Researcher: The target is keratin-associated protein 16-1-like isoform X1 from Galleria mellonella, possibly just one domain of it: MLFLFYLLFNFQMFNSGFSQCTSSGEPSCSRDNEVFVNCKVECPDSYCPVDDSRGIIACDPPYPCPPGCVCKYTHRRKSLTDLQCIEPQDCPPVNCTRPNEVWCSCPSPCLAEGCADVNNQPTTCNTLIKPVCNPRCVCMDGYFRDDRDICVPAEDCPDAQT

The starting binder is a nanobody: EVQLVESGGGLVQAGDSLRLSCTASGRPIGSYTVAWFRQAPGKEREFVSVIIVQFNVADYADSVRGRFSISADSAKNTVYLQMNSLKPEDTAVYYCAVGYWYYNGPFDLEENYYHWGQGTQVTVSS

A model of the two together, with the target as the first chain:
């Protein structure tokens, strides 16, 4: 009688979450396309774009950085409230608020948008690490960014007549 | 503010191996893209290798691919460049540099790296 009750209580107690001493396995992540890293860094570039702002966003992570789960290199978190790791070309579009821009889910890594490039469009570009899509607002075809970062027709570029 | 110190340079014979170290202080190396560049006398500085430290994703210039290997030890806050089968044309000052680029290229442009070490001399005699 006493041994049977002891076994039943031990099964229930064990099933109620006392498992801290039973695992020494490598940490795992619960979401698809996540990986565990010893120094978790999540910067704005770890997420799908939330607006059409431009430029490189410097990231100055806290030190020391805690371990945790991040999306694998080829993926982004969909949003701050939906932490699913998705391929960047599947990020929801944002409204392009500047003139003559359109949303592009996977712009060419060779894309040269500046007015300085109007007459010297590169046909190839060397990429070392396989590029990942960087979805953003880009100039429409035939438009180039002037010194105000505004997409203008090629004839309106400062050096177009040279 | 991050500070980088290169070490491990020296004079070696052709065919020898050498390991360079780039040790960071002030910030965790795991938050960076780290590259090695080199400059031979009278030449422009050129790209050698890059690692996206958090993901252990690396690449190399064609001139060193298969001979050089880049790696990181986050516990020591250090990136290593293992240089095997050294040639006289590998003679240069080697620089490590950091950027915040963990998925955006191009990785071989100097202007994408905002902090640089002082350099370490590697000399390979024939």
């Amino acid at each position: 009688m006493l041994f049977l009750f002891y076994l039943l209580f031990n099964f229930q107690m064990f099933n109620s979450g006392f498992s801290q001493c039973t695992s020494s396995g490598e940490p795992s992540c619960s979401r698809d396309n996540e990986v565990f890293v010893n120094c978790k860094v999540e910067c704005p570039d770890s997420y799908c774009p939330v607006d059409d702002s431009r430029g490189i966003i410097a990231c100055d992570p806290p030190y020391p950085c805690p371990p945790g789960c991040v999306c694998k290199y080829t993926h982004r978190r969909k949003s701050l409230t939906d932490l699913q790791c998705i391929e960047p070309q599947d990020c929801p579009p944002v409204n392009c608020t500047r003139p003559n821009e359109v949303w592009c889910s996977c712009p060419s890594p060779c894309l040269a948008e500046g007015c300085a490039d109007v007459n010297n469009q590169p046909t190839t570009c060397n990429t070392l690490i396989k590029p990942v899509c960087n979805p953003r607002c880009v100039c429409m075809d035939g438009y180039f960014r002037d010194d105000r970062d505004i997409c203008v027709p090629a004839e309106d570029c400062p050096d177009a007549q040279t | 503010e991050v500070q980088l110190v290169e070490s491990g340079g020296g004079l070696v014979q052709a065919g020898d191996s050498l390991r360079l170290s780039c040790t960071a202080s002030g910030r965790p190396i795991g938050s960076y893209t780290v590259a090695w560049f080199r400059q031979a006398p009278g030449k422009e500085r050129e790209f050698v290798s890059v690692i996206i430290v958090q993901f252990n994703v690396a690449d190399y210039a064609d001139s060193v691919r298969g001979r050089f290997s880049i790696s990181a030890d986050s516990a020591k806050n250090t990136v290593y460049l293992q240089m095997n089968s050294l040639k006289p044309e590998d003679t240069a000052v080697y620089y490590c540099a950091v950027g915040y680029w963990y998925y955006n290229g191009p990785f071989d442009l100097e202007e994408n790296y905002y902090h640089w070490g002082q350099g370490t001399q590697v000399t390979v005699s024939s």

How does it sit?

Modeller: The structures are computed, and every effect on binding comes from a calculation rather than a measurement. Numbering runs sequentially along each chain, without an antibody scheme. In CDR1, R27 forms a salt bridge with target D60, and P28 rests against target Y63 and C65. In CDR2, F55 lies across target V70, K72 and Y73. CDR3 places Y100 on target A58 and C59, while binder F47, I52, V57, D59, F107 and D108 gather around target L128 and I129. This design is our first reference.

Researcher: What do G30→F in CDR1 and D59→N in CDR2 do?

Modeller: The design ranks worse. F30 reaches target C39, but N59, though still against target L128, loses the hydrogen bond to the I129 backbone. Aspartate may be the better acceptor there, although either substitution could be responsible.

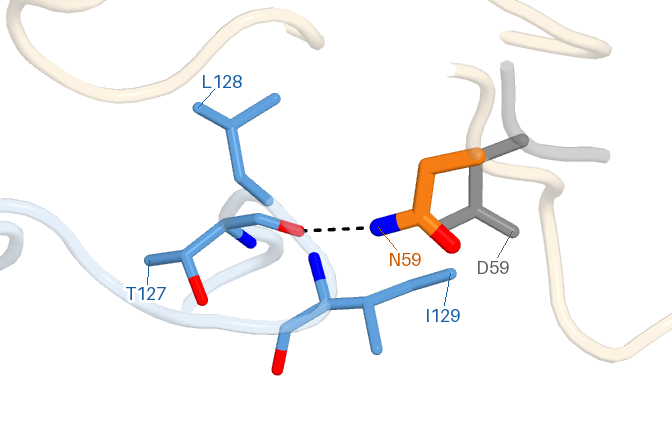
D59→N beside target T127, L128 and I129, with the old side chain gray, the new one orange and target residues blue. These views use one predicted model apiece and draw its polar contacts as dashes; the description keeps to bonds found in a majority of the models.

Researcher: And G26→R in CDR1 with V57→Y in CDR2?

Modeller: They are predicted to be very damaging. G26 only grazes target Y63, and V57 sits on target I129. Both replacements are much larger, but the pose is too uncertain to show whether crowding is the cause.

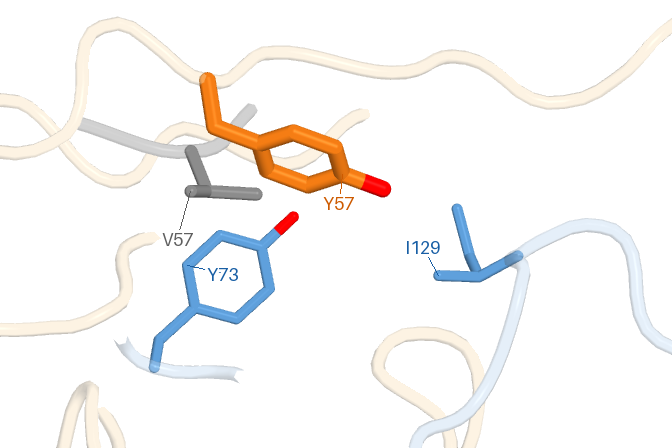
V57→Y with target Y73 and I129.

Researcher: What about F55→H in CDR2 and D108→E in CDR3?

Modeller: The pair is predicted to be tolerated, ranking about level, so the reference stays. The smaller histidine ring keeps target K72 and Y73 but leaves V70. E108 touches target L128 as aspartate does, and binder V50 picks up target I129.

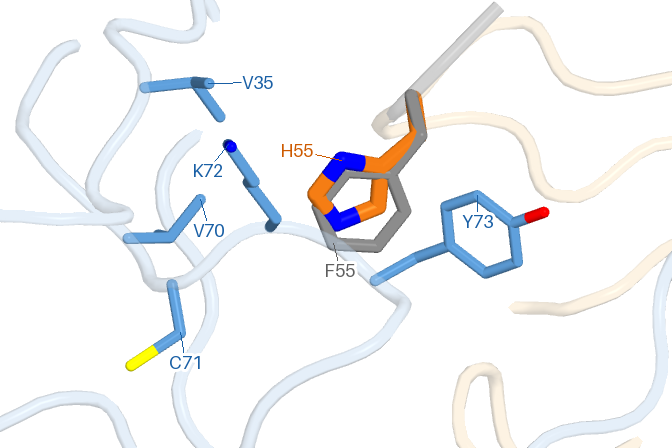
F55→H near target V70, K72 and Y73.

Researcher: Suppose we combine R27→K, F55→R, N104→K and D108→M, across all three loops.

Modeller: That scores far below the reference. No reliable pose emerges, so the new contacts are unknown. The design alters the salt-bridge partner of target D60 and replaces the ring on target Y73 with a flexible, charged chain; either might be costly.

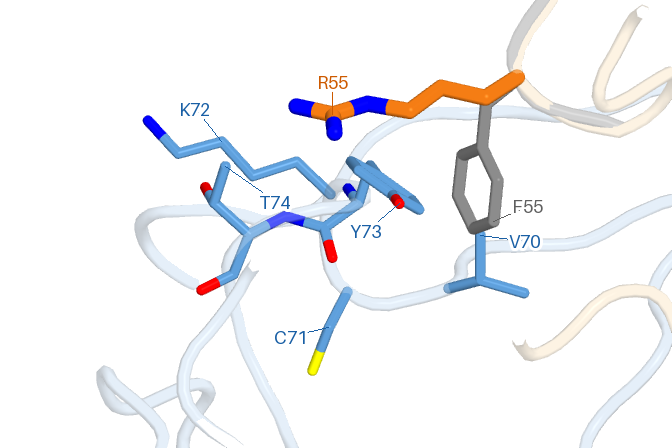
F55→R laid onto the earlier pose, near target V70, K72 and Y73.

Researcher: How do G26→K in CDR1 and Q54→M in CDR2 fare?

Modeller: By the model, this design is less likely to bind. Q54 touches target V37 and hydrogen-bonds to the V41 backbone. Methionine lacks glutamine's polar amide, which may matter, but its placement is uncertain.

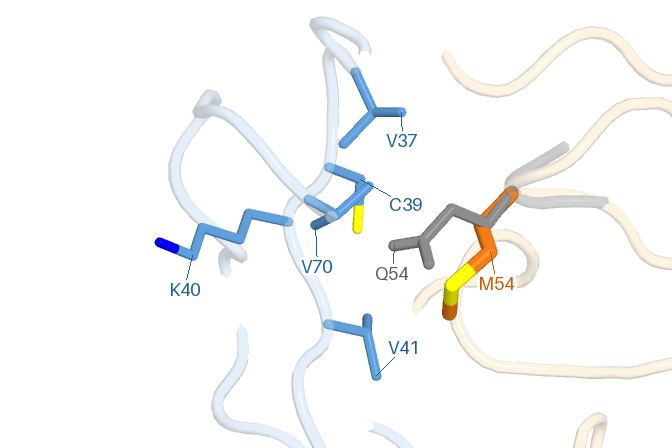
Q54→M laid onto the earlier pose, near target V37, C39 and V41.

Researcher: What happens with P28→F, D59→Y, Y100→R and Y102→N?

Modeller: The design ranks worse. In a shifted pose, F28 adds target C39, V41 and P61, Y59 hydrogen-bonds to target Y73, and R100 forms a salt bridge with target D45. However, the bonds to the target backbone at C59 and I129 disappear, and binder I52 and V57 leave I129. The gains apparently fail to cover those losses.

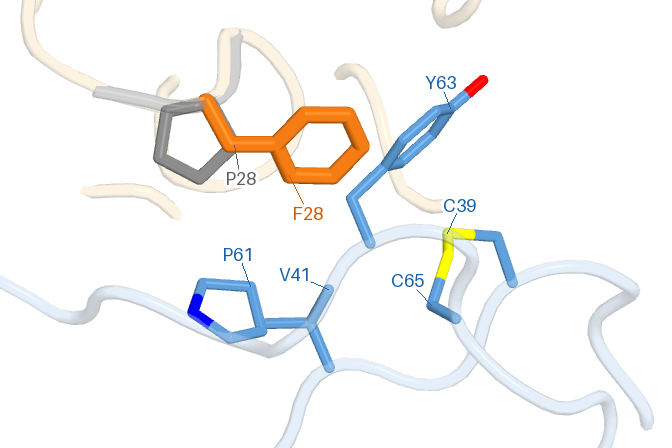
P28→F among target V41, P61, Y63 and C65, with the old binder laid onto the new pose.

Researcher: And Y102→A, Y103→S, N104→S and F107→G, all in CDR3?

Modeller: They are expected to hurt. Three aromatic rings that meet target D45, Y73 and I129 are removed, and the binder docks differently, with A102 on target P66 and G107 bonded to the target L80 backbone. Those rings plausibly help set the original orientation.

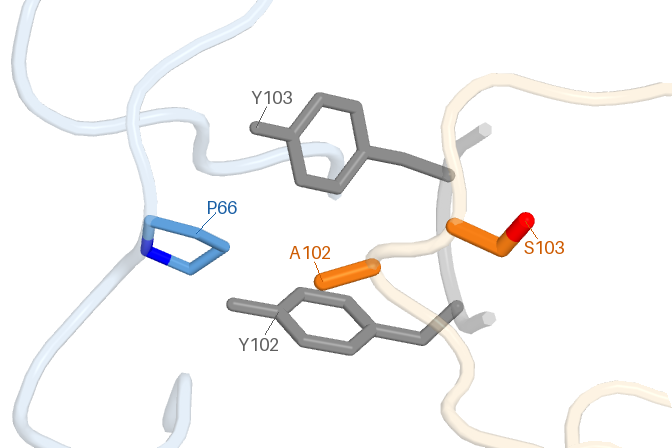
Y102→A and Y103→S with target P66, the old binder laid onto the new pose.

Researcher: What of I52→S and D59→G in CDR2, with Y100→F and F107→Y in CDR3?

Modeller: This scores below the reference. Serine gives up isoleucine's contacts with target Y73 and I129, while G59 and F100 lack their predecessors' hydrogen bonds to the target backbone. Y107 moves to target L128 as the pose shifts. Thinner packing around target I129 is one likely cost.

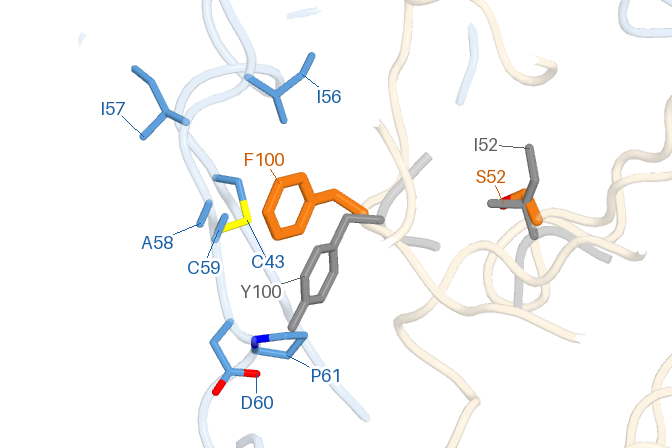
Y100→F and I52→S with target A58, C59 and D60.

Researcher: How about D59→H with Y103→R?

Modeller: The pair is predicted to be damaging. H59 keeps target L128 but loses the I129 backbone bond, and position 103 moves from target Y73 and R76 to D45. Binder F47 and I52 also lose target L128 and I129 respectively, again suggesting that this patch matters.

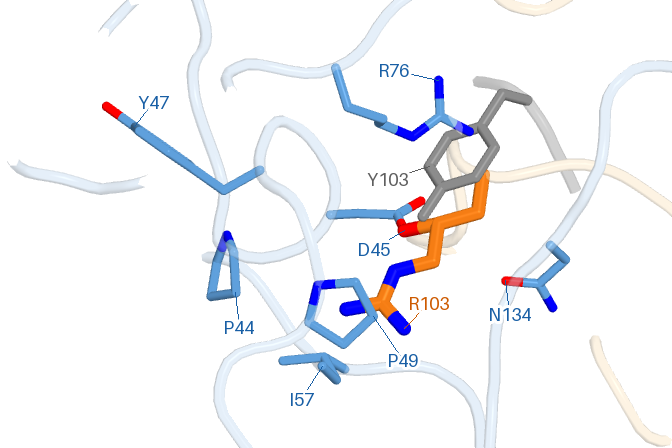
Y103→R near target P44, D45 and R76.

Researcher: What happens with S31→A, F55→Y, V57→L and Y103→R?

Modeller: The design ranks better and becomes the reference, carrying all four forward. Y55 keeps the ring's contacts and adds a hydrogen bond to the target C71 backbone, as a hydroxyl allows. The longer L57 reaches target Y73, A31 keeps serine's contacts with target V41 and P61, and R103 only brushes target D45. CDR2 offers the likeliest explanation, though no substitution is isolated.

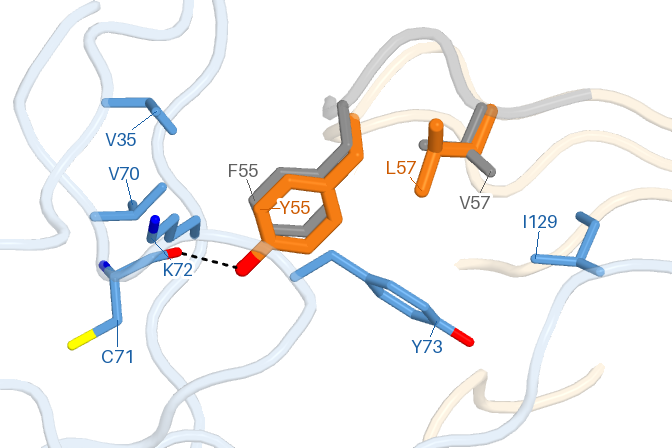
F55→Y and V57→L with target C71, Y73 and I129.

Researcher: From there, what do Y55→Q and D108→N do?

Modeller: They are expected to hurt badly. Glutamine can hydrogen-bond, but has no ring to lay across target V70, K72 and Y73, and asparagine removes a charge beside target L128. Without a dependable pose, the cause remains a guess.

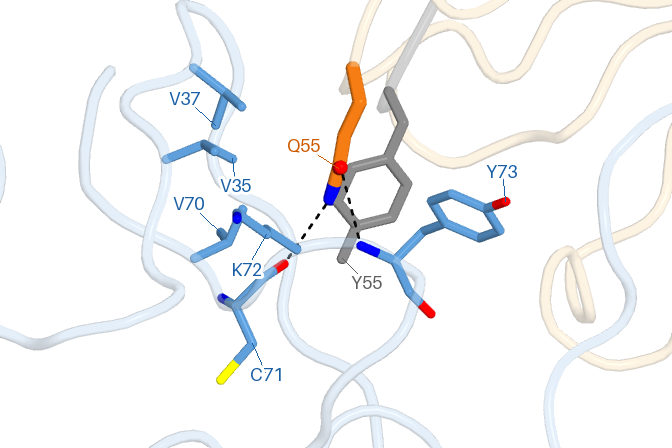
Y55→Q near target V70, C71, K72 and Y73.

Researcher: And Y55→S, L57→A, Y102→W and D108→E?

Modeller: That design ranks far worse, and its placement is unresolved. Two side chains on target Y73 shrink, while the one on target D45 grows. Since E108 appears in an earlier tolerated pair, I suspect the other substitutions more.

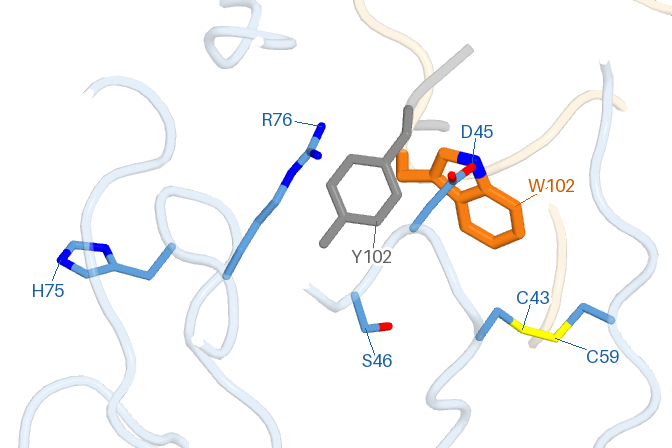
Y102→W laid onto the earlier pose, near target C43, D45 and S46.

Researcher: What about W101→P and G105→R in CDR3?

Modeller: By the model, this design is more likely to bind, and both substitutions enter the reference. W101 has no consistent target contact, whereas P101 nestles against target V41 and C43. G105 merely skims target P109, while R105 lies against target I56. Binder Q54 and Y100 also gain hydrogen bonds to target C39 and D60 respectively. Proline's rigidity may help shape the loop, but the two effects cannot be separated.

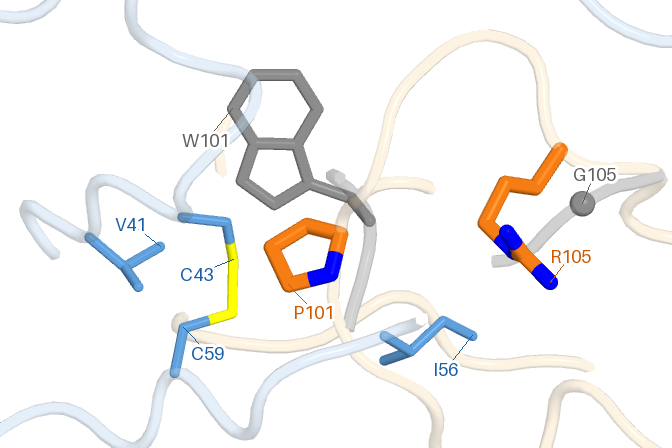
W101→P and G105→R with target V41, C43 and I56, the old binder laid onto the new pose.

Researcher: How do P28→M in CDR1 and Y114→F in CDR3 fare?

Modeller: They score far below the new reference. P28 sits against target Y63 and C65, while Y114 hardly reaches target D60. Flexible methionine might lose proline's compact fit, but there is no trustworthy pose to confirm it.

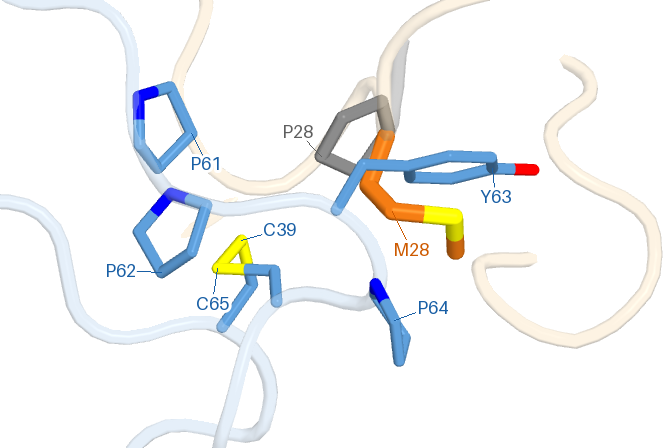
P28→M laid onto the earlier pose, near target P61, Y63 and C65.

Researcher: Suppose we make Y32→N, V50→A, Y100→F and D108→I, across all three loops.

Modeller: The combination is predicted to be severely damaging. In the reference, both tyrosines hydrogen-bond to target D60; neither the short asparagine nor the hydroxyl-free phenylalanine does. Position 108 moves from target L128 to T124, and binder I52 and F107 lose target I129. Losses at both patches probably contribute.

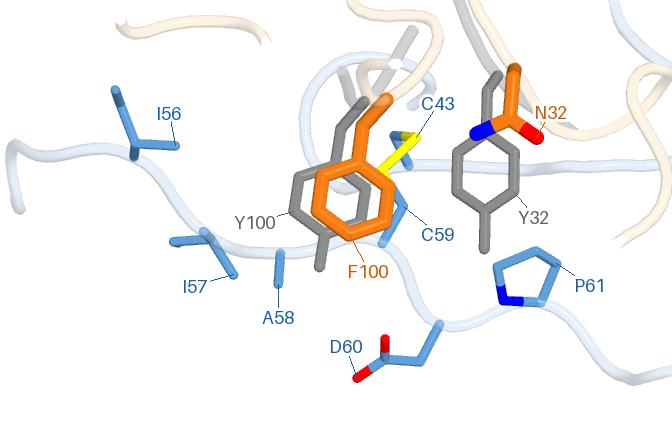
Y100→F and Y32→N with target A58, C59, D60 and P61.

Researcher: And Y32→E, V50→G, R103→S and F107→M?

Modeller: The model makes this far less likely to bind. In the current reference, R103 forms a salt bridge with target D45 and hydrogen-bonds to target S46 and the Y73 backbone. S103, E32 and G50 make no lasting contacts, and the binder sits differently, with M107 on target L80 instead of L128 and I129. Glutamate might also be repelled by target D60 in the old pose.

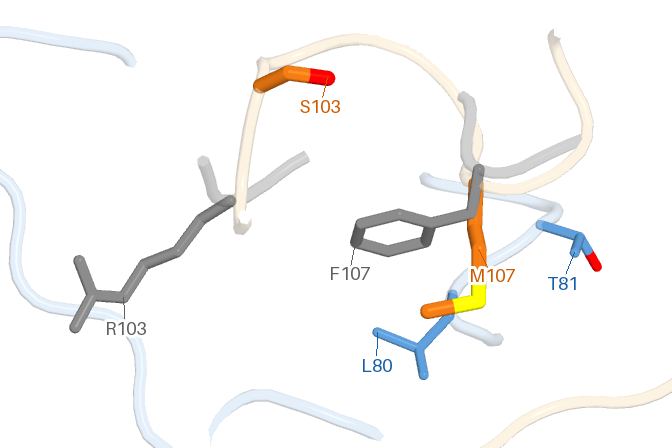
R103→S and F107→M with target L80 and T81, the old binder laid onto the new pose.

Researcher: Which design is best overall?

Modeller: The one carrying S31→A, F55→Y, V57→L, W101→P, Y103→R and G105→R. It ranks far better than the start, with a confidently predicted interface: EVQLVESGGGLVQAGDSLRLSCTASGRPIGAYTVAWFRQAPGKEREFVSVIIVQYNLADYADSVRGRFSISADSAKNTVYLQMNSLKPEDTAVYYCAVGYPYRNRPFDLEENYYHWGQGTQVTVSS

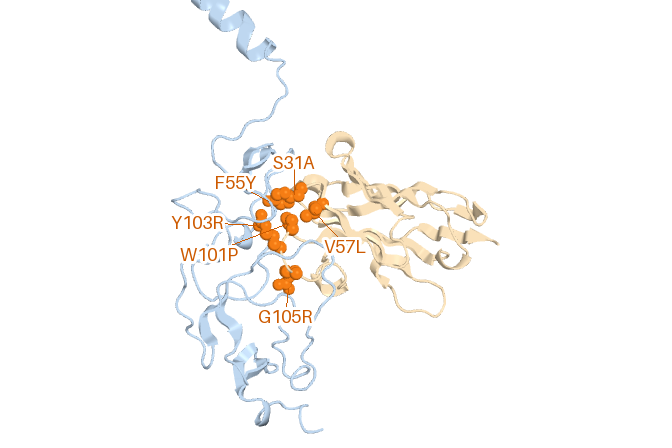
The final complex, with the target pale blue, the binder pale orange and side chains that differ from the start as orange spheres.

Researcher: So what does this target want from a binder?

Modeller: The predictions favor a ring at binder position 55, preferably tyrosine, covering target V70, K72 and Y73 and bonding to the C71 backbone. They favor hydrophobic I52, L57 and F107 around target I129, with polar Q54 and D59 bonding to exposed target backbone. Target D60 is met by the positive charge of R27 and hydrogen bonds from Y32 and Y100. Compact prolines suit binder positions 28 and 101, while Y102, R103 and R105 cover target D45 and I56.

Because the substitutions come in groups, these preferences are inferences. The predictions argue against removing the ring at 55, replacing binder D59, stripping the hydroxyls that face target D60, or shrinking the side chains around target L128 and I129.